The starting design was an antibody Fv for which the model found no reliable placement on its target, the NIF system FeS cluster assembly NifU N-terminal domain-containing protein. All structures and outcomes here were computed by structure prediction, and none was measured in an assay.

Target sequence: MEKGIPSDMYREHILELYKSPSNFGTLKNPSHESTEYNSVCGDEITIQLLIKNKVVKDIKFSGSGCVISTVSASLLTDKIKGMSPEDVKELSNKDILKLLKIKITPARIKCALLSLEAAKKALK

Starting design: VH: QVQLVQSGGEVKKPGASVKVSCKASGYTLADNELSWVRQAPGQGLEWMGWIEGFLSFTKYAQKVQGRVSMTIDTHTSTANMELRSLRSDDTAVYYCAKLFGGGAKKGGGGGGQVWGQGTTVTVSS VL: DVVMTQSPLSLPVTLGQPASISCRSSQSLDEKKGLYSFSWFQQRPGQSPRRLIYKVSDRASGVPDRFSGSGSGTDFTLKISRVEAEDVGVYYCMQDLVFPYTFGGGTKVEIK

Backbone model:
């Protein structure tokens, strides 16, 4: 199966998300926030959520990251918007890896998961 | 400290090839992108292409398509740009640059840039 | 290719006075969700370029607040509210929406 080898169009899409990620920025009055750090590569991601009526009404991420962590955060924050906090807490590592639709080596797994870790920690 | 340090200047004859190297430190070159930008004497900046190490994606400006190769050697943390079939109008300063990436806290959005010091390539008979 | 046209090509200014540089693109640079793929770069004499402004109006890290950017569609402006001696150099606009990415021809800022 070739699902881990992206087409040229998907590669360009990934790189566009890296340059201009969805939901990049900060919230003025977040209800929840956490920052996670990947000490191996120096990546740092802050997730801020606005929870209203048991729904994620808005979400932003900021920090600095490589291609993988930035794109993962963009895709994740799009997925989380509109979810309940309970459903966010149930997201698995596999769910995030599926959003990327590319193979992630063991050495790069932590980059791919950084935003999910931050989102879950923000909700605890 | 993120740095890009380039190889030294070169003088070449028309028809030859040149390889400019760019050594990265302070970040993982293979997980990021790198652009090559050149500047002919007294002229403006020209984007030549980019290489993205994680997806192994390259994109070249049409003007140099077919004559340029951009690669990353992860073992040495070095990017290379080779330009073949040199012409006199390839005389320029060649820069490697990390132009994208970063967030609001660490260099801010697209502000996480790093430029090499430039490599002068002179093509003359 | 998207052509980026700057004006003026040469801008002599007096220290402490404002300066304004224009850039026009040959096609609209508006992206989905209001994001713009437009930057301003500065190149001081003898130095590598550096980005001053990205996304039309956001200052890069370490860029003084006397630099500001504005614009939309095809028309963009860089302003320096009070020119200082260190602002001498050539300024370039750049689009990164459409391959190949392209720079403007440059605007040389000099102190009168």
């Amino acid at each position: 199966m070739e699902k881990g080898i992206p087409s040229d169009m998907y590669r360009e899409h990934i790189l566009e998300l890296y340059k201009s990620p969805s939901n990049f920025g900060t919230l003025k009055n977040p209800s929840h926030e956490s920052t996670e750090y990947n000490s191996v590569c120096g990546d740092e991601i802050t997730i801020q959520l606005l929870i209203k009526n048991k729904v994620v009404k808005d979400i932003k991420f900021s920090g600095s990251g490589c291609v993988i962590s930035t794109v993962s955060a963009s895709l994740l924050t799009d997925k989380i918007k509109g979810m309940s906090p309970e459903d966010v807490k149930e997201l698995s590592n596999k769910d995030i890896l599926k959003l990327l639709k590319i193979k992630i080596t063991p050495a790069r797994i932590k980059c791919a998961l950084l935003s999910l870790e931050a989102a879950k920690k923000a909700l605890k | 400290q993120v740095q890009l340090v380039q190889s030294g200047g070169e003088v070449k004859k028309p028809g030859a090839s040149v390889k400019v190297s760019c050594k990265a430190s302070g970040y993982t070159l293979a997980d990021n992108e790198l652009s090559w930008v050149r500047q002919a004497p007294g002229q403006g900046l020209e984007w030549m292409g980019w290489i993205e190490g994680f997806l192994s994606f390259t994109k070249y400006a049409q003007k140099v398509q077919g004559r340029v190769s951009m690669t990353i050697d992860t073992h040495t943390s070095t990017a290379n740009m080779e330009l073949r079939s040199l012409r006199s109008d390839d005389t320029a300063v060649y820069y490697c640059a990390k132009l994208f990436g970063g967030g609001a806290k660490k260099g801010g959005g697209g502000g996480g840039q790093v430029w090499g010091q430039g490599t002068t390539v002179t093509v003359s008979s | 290719d998207v052509v980026m046209t700057q004006s003026p090509l040469s801008l002599p200014v007096t220290l402490g006075q404002p300066a304004s540089i224009s850039c026009r693109s040959s096609q609209s640079l508006d992206e989905k969700k209001g994001l713009y793929s437009f930057s301003w770069f500065q190149q001081r004499p003898g130095q590598s370029p550096r980005r001053l402004i990205y996304k039309v109006s956001d200052r890069a890290s370490g860029v003084p607040d006397r630099f500001s950017g504005s614009g939309s569609g095809t028309d963009f402006t860089l302003k320096i509210s009070r020119v200082e001696a260190e602002d001498v150099g050539v300024y370039y606009c750049m689009q990164d929406l459409v391959f190949p990415y392209t720079f403007g021809g440059g605007t040389k800022v000099e102190i009168k």

Binder residues are labelled heavy or light and numbered sequentially along each chain, not by an antibody scheme. Each trial was built on and compared with the baseline, meaning the best design up to that point.

Trial 1 carried heavy G109R in CDR-H3 and light D96N in CDR-L3, and was predicted to underperform the baseline in binding the target. Both changes made the binder more positive, one adding an arginine and the other neutralizing an aspartate. With the pose uncertain before and after, no contact could explain the decline. The pair was dropped.

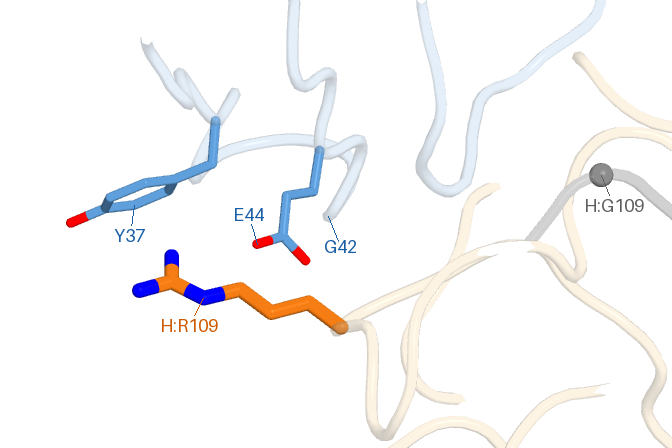
Heavy G109R near target Y37, G42 and E44, with the old binder laid onto the new pose, the old side chain gray, the new one orange and target residues blue. Here and below, any dashes link polar atoms that lie close in one sampled model; the text goes by what most predictions agree on, which may be fewer bonds.

Trial 2 was heavy N32D in CDR-H1; relative to the baseline, computed binding deteriorated. The change added a negative charge while keeping nearly the same shape. The placement remained too uncertain to say what that charge faced, and the asparagine stayed.

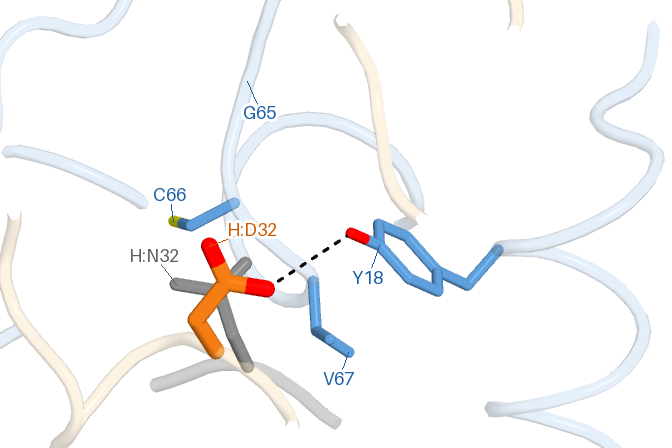
Heavy N32D with target Y18, G65, C66 and V67.

In trial 3, heavy L55K in CDR-H2 and heavy G101R in CDR-H3 together disfavored binding in the model. Long cationic side chains replaced a hydrophobic leucine and a flexible glycine. The complex was still unsettled, so the cost could not be traced to either. Neither was kept.

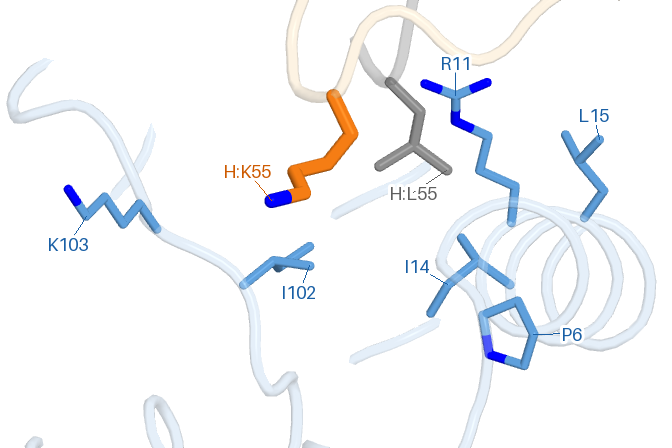
Heavy L55K with target P6, R11, I14, L15, I102 and K103.

Trial 4, heavy L55R alone, read as a probable loss in predicted affinity. Again there were no trustworthy contacts, but this time a positive residue at heavy 55 was enough by itself to set the design back. The starting design remained the baseline.

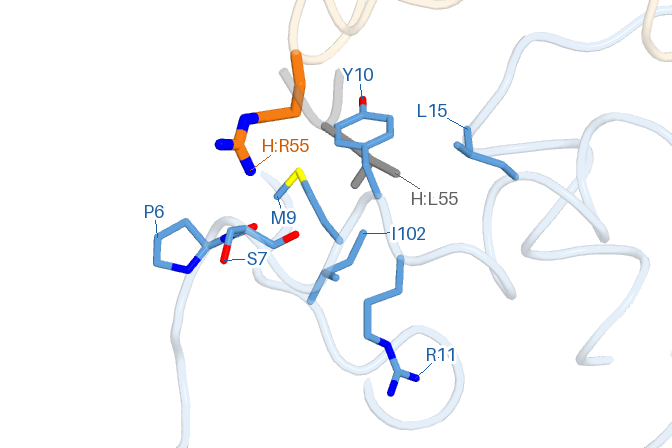
Heavy L55R with target P6, Y10, R11, L15 and I102.

Trial 5 carried heavy D31L in CDR-H1 and heavy K106N in CDR-H3, and was predicted to outperform the baseline. A well-defined pose appeared. Heavy L31 lay against target C41, C66 and R108, and formed a backbone-to-backbone hydrogen bond with target V67. Heavy N106 only grazed target S64. Leucine plausibly suited the cysteines and the aliphatic stem of the arginine better than aspartate had, although removing the lysine may also have mattered. Both changes entered the baseline.

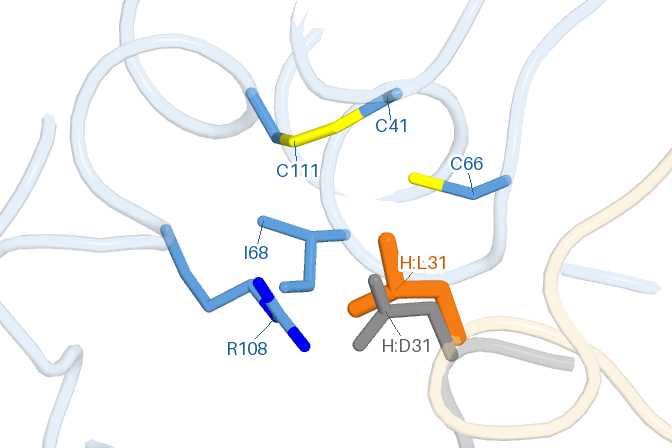
Heavy D31L with target C41, C66, I68, R108 and C111.

Trial 6 was heavy F57T in CDR-H2; predicted binding stayed about the same. The phenylalanine had rested on R11, E12 and L15 of a target helix. Threonine kept the L15 contact and hydrogen-bonded to R11, which also gained a backbone hydrogen bond from heavy L55. The polar contacts may have offset the lost ring. The baseline retained F57.

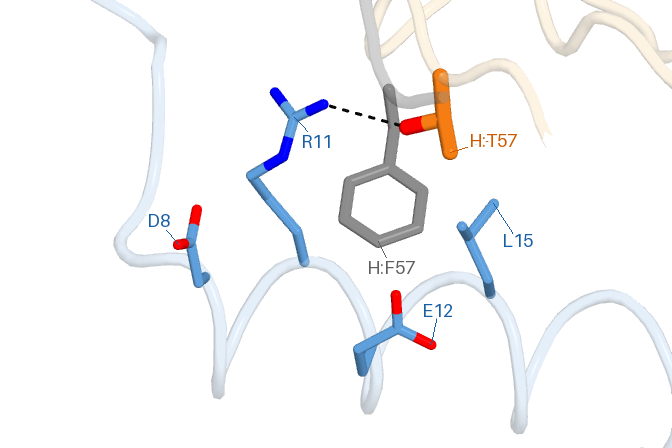
Heavy F57T with target D8, R11, E12 and L15.

In trial 7, heavy G108Y in CDR-H3 had a roughly neutral influence on modelled binding. The glycine had brushed target F24, and the tyrosine did no more than brush target K19. The large ring apparently found little to bury itself against, and it was not carried forward.

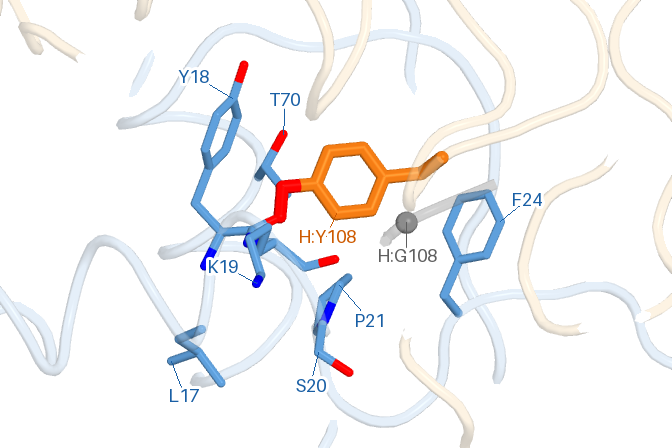
Heavy G108Y with target Y18, K19, S20, P21 and F24.

Trial 8, heavy G101Y with heavy G107A, both in CDR-H3, probably lost affinity according to the prediction. Heavy G101 had been in faint contact with target Y18, and heavy G107 had no consistent partner. After the changes, the model could no longer place the binder reliably. The loop may have needed glycine's small size or backbone freedom at one of these sites. Both glycines were retained.

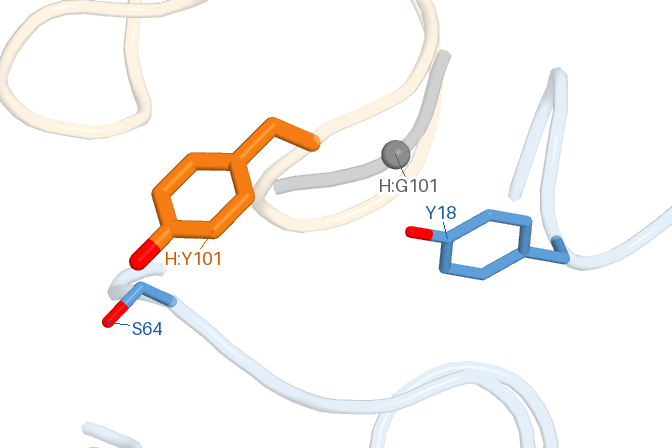
Heavy G101Y with target Y18 and S64.

Trial 9 carried heavy L31M in CDR-H1 and heavy F54E in CDR-H2, and roughly matched the baseline in computed binding. Methionine held none of the leucine's contacts steadily, and heavy N32 lost a hydrogen bond to target Y18. Heavy F54 had covered target I68, I102 and I104, whereas glutamate lay against I68 and R108. A negative charge near that arginine may have compensated, but no salt bridge was seen, and the contacts did not really explain the tie. The baseline was unchanged.

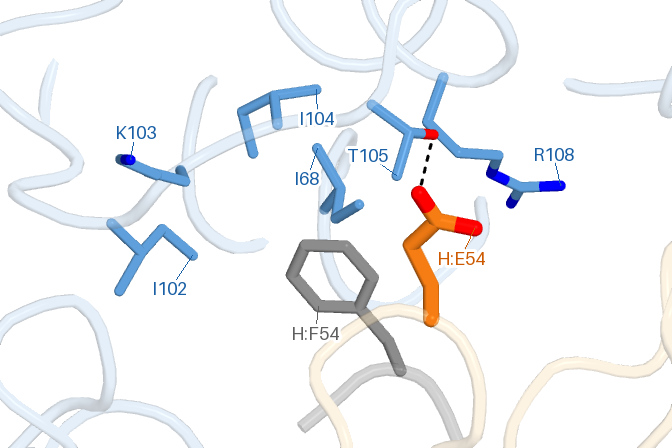
Heavy F54E with target I68, I102, I104 and R108.

Trial 10 was heavy G102M in CDR-H3; relative to the baseline, predicted binding improved. The glycine had only skimmed the target loop from G63 to G65. Methionine reached target F24, I45 and F61 while lying along S62, G63 and S64. Light Y101 also came to rest on target K19, though heavy N32 lost its hydrogen bond to target Y18. The likely benefit was a flexible nonpolar side chain filling a partly aromatic patch that glycine could not reach. This single change was kept.

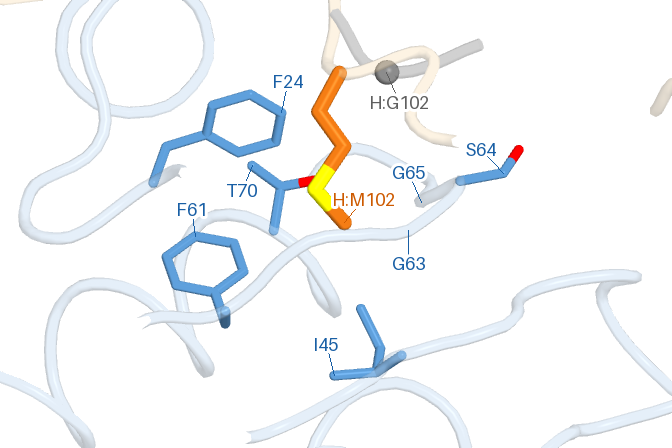
Heavy G102M with target F24, I45, F61, G63 and S64.

In trial 11, heavy N32Y in CDR-H1 and heavy E52L in CDR-H2 strongly favored binding in the model. The asparagine had made only glancing contact with target Y18, G65, C66 and V67. Tyrosine settled onto G65 and C66, where the absence of a glycine side chain can let a ring lie close to the backbone. At heavy 52 the partners remained target L15 and V67, but leucine now met them in place of a carboxylate, which is costly to bury against hydrocarbon.

Elsewhere, heavy S56 gained a backbone hydrogen bond to target R11, heavy F54 left target I104, and heavy K98 lost a hydrogen bond to target Y18. Either change could have supplied much of the large gain, and the two were carried forward together.

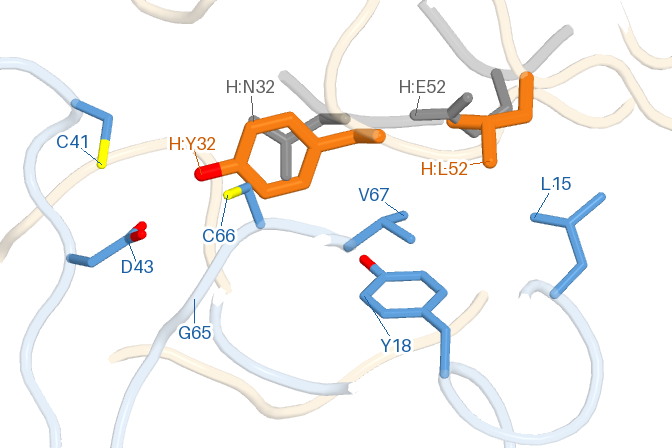
Heavy N32Y and heavy E52L with target L15, Y18, G65, C66 and V67.

Trial 12, heavy L55R with heavy F57W, both in CDR-H2, read as a large loss in predicted affinity. Heavy L55 had nestled against target R11, I14 and I102, with a backbone hydrogen bond to R11. Arginine gave all this up for a hydrogen bond to the backbone of target K103. Tryptophan contacted target R11 and I14, leaving the phenylalanine's other partners, E12 and L15. Heavy S56 lost its bond to R11, while heavy L31 picked up target C41.

A cation seemed ill suited to a hydrophobic site flanked by arginine and lysine, consistent with trials 3 and 4, though the bulkier tryptophan may have shared the cost. Both changes were discarded.

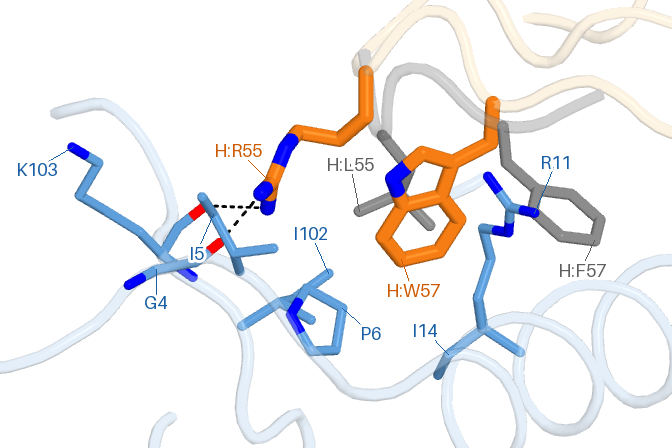
Heavy F57W and heavy L55R with target P6, R11, I14, I102 and K103.

Trial 13 carried heavy W50F in CDR-H2 and was predicted to outperform the baseline. Tryptophan had spanned target L15 and K19, while phenylalanine touched only L15. Light F99 moved against target E12, and heavy K59 lost its packing on that residue. The smaller ring may have let the light chain seat better on the helix, though the contacts alone did not establish this. F50 joined the baseline.

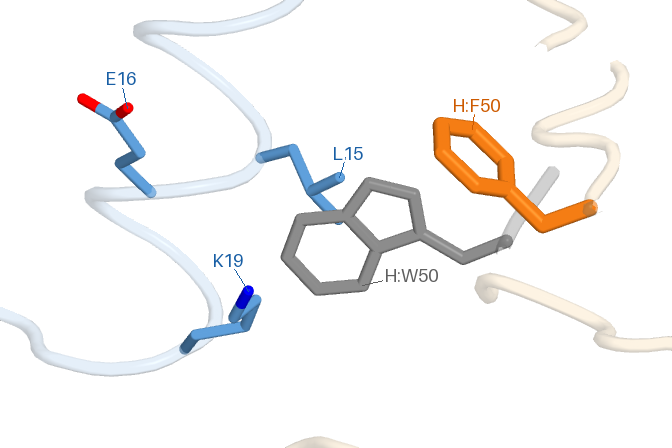
Heavy W50F with target L15, E16 and K19.

Trial 14 was heavy A30E in CDR-H1 with heavy G110Y in CDR-H3; computed binding remained essentially unchanged. The alanine had just reached target R108, and glutamate formed a salt bridge with it. Heavy G110 had grazed target Y18, while tyrosine found no stable partner. The salt bridge may have barely repaid the cost of shedding water, or the tyrosine may have cancelled a benefit. Neither change was adopted.

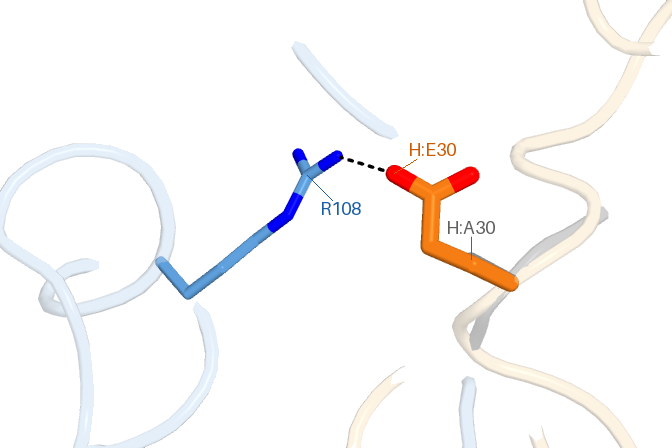
Heavy A30E with target R108.

The best design overall was the one from trial 13, carrying heavy D31L, N32Y, W50F, E52L, G102M and K106N with the original light chain. It had a confidently modelled interface and was predicted to bind far better than the start.

Final design: VH: QVQLVQSGGEVKKPGASVKVSCKASGYTLALYELSWVRQAPGQGLEWMGFILGFLSFTKYAQKVQGRVSMTIDTHTSTANMELRSLRSDDTAVYYCAKLFGMGAKNGGGGGGQVWGQGTTVTVSS VL: DVVMTQSPLSLPVTLGQPASISCRSSQSLDEKKGLYSFSWFQQRPGQSPRRLIYKVSDRASGVPDRFSGSGSGTDFTLKISRVEAEDVGVYYCMQDLVFPYTFGGGTKVEIK

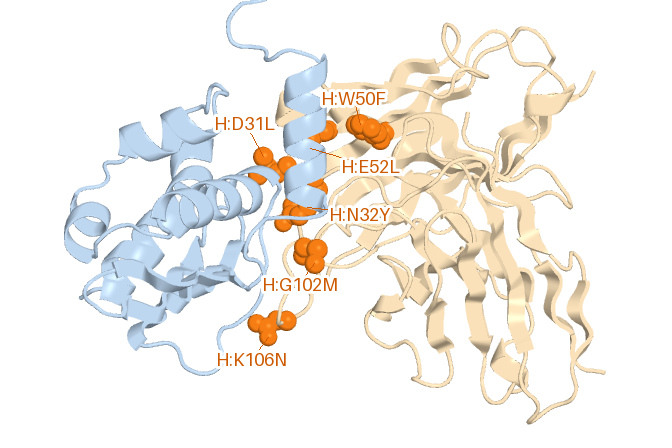
The whole final complex, with the target pale blue, the binder pale orange and the side chains that differ from the start shown as orange spheres.

The predictions favored nonpolar coverage of the target's L15 and its G65 to I68 stretch. Heavy L31 lay on C66, I68 and R108 and made a backbone hydrogen bond with V67, while the ring of heavy Y32 covered G65 and C66. Heavy L52 met V67, and at heavy 50 phenylalanine served better than tryptophan against L15. Heavy F54 and L55 covered target I102, with L55 also reaching I14. At heavy 102 the model preferred methionine to glycine, its final partners being target P21 and F24.

Polar partners addressed the charged helix. Heavy L55 and S56 made backbone hydrogen bonds to target R11, heavy K59 formed salt bridges with target D8 and E12, and heavy F100 made a backbone hydrogen bond to target Y18. Light D96 and Y101 held target K19 through a salt bridge and hydrogen bonds. Some sites looked more forgiving: heavy 57 accepted threonine, and heavy L31M with F54E was tolerated as a pair.

The predictions argued against a positive residue at heavy 55 and aspartate at heavy 32. They also suggested, less firmly, keeping glycine at heavy 101, which was changed only in pairs. Adding size or a salt bridge did not by itself ensure a gain, and the favored side chains were mostly uncharged ones that fitted closely against the target's nonpolar surface.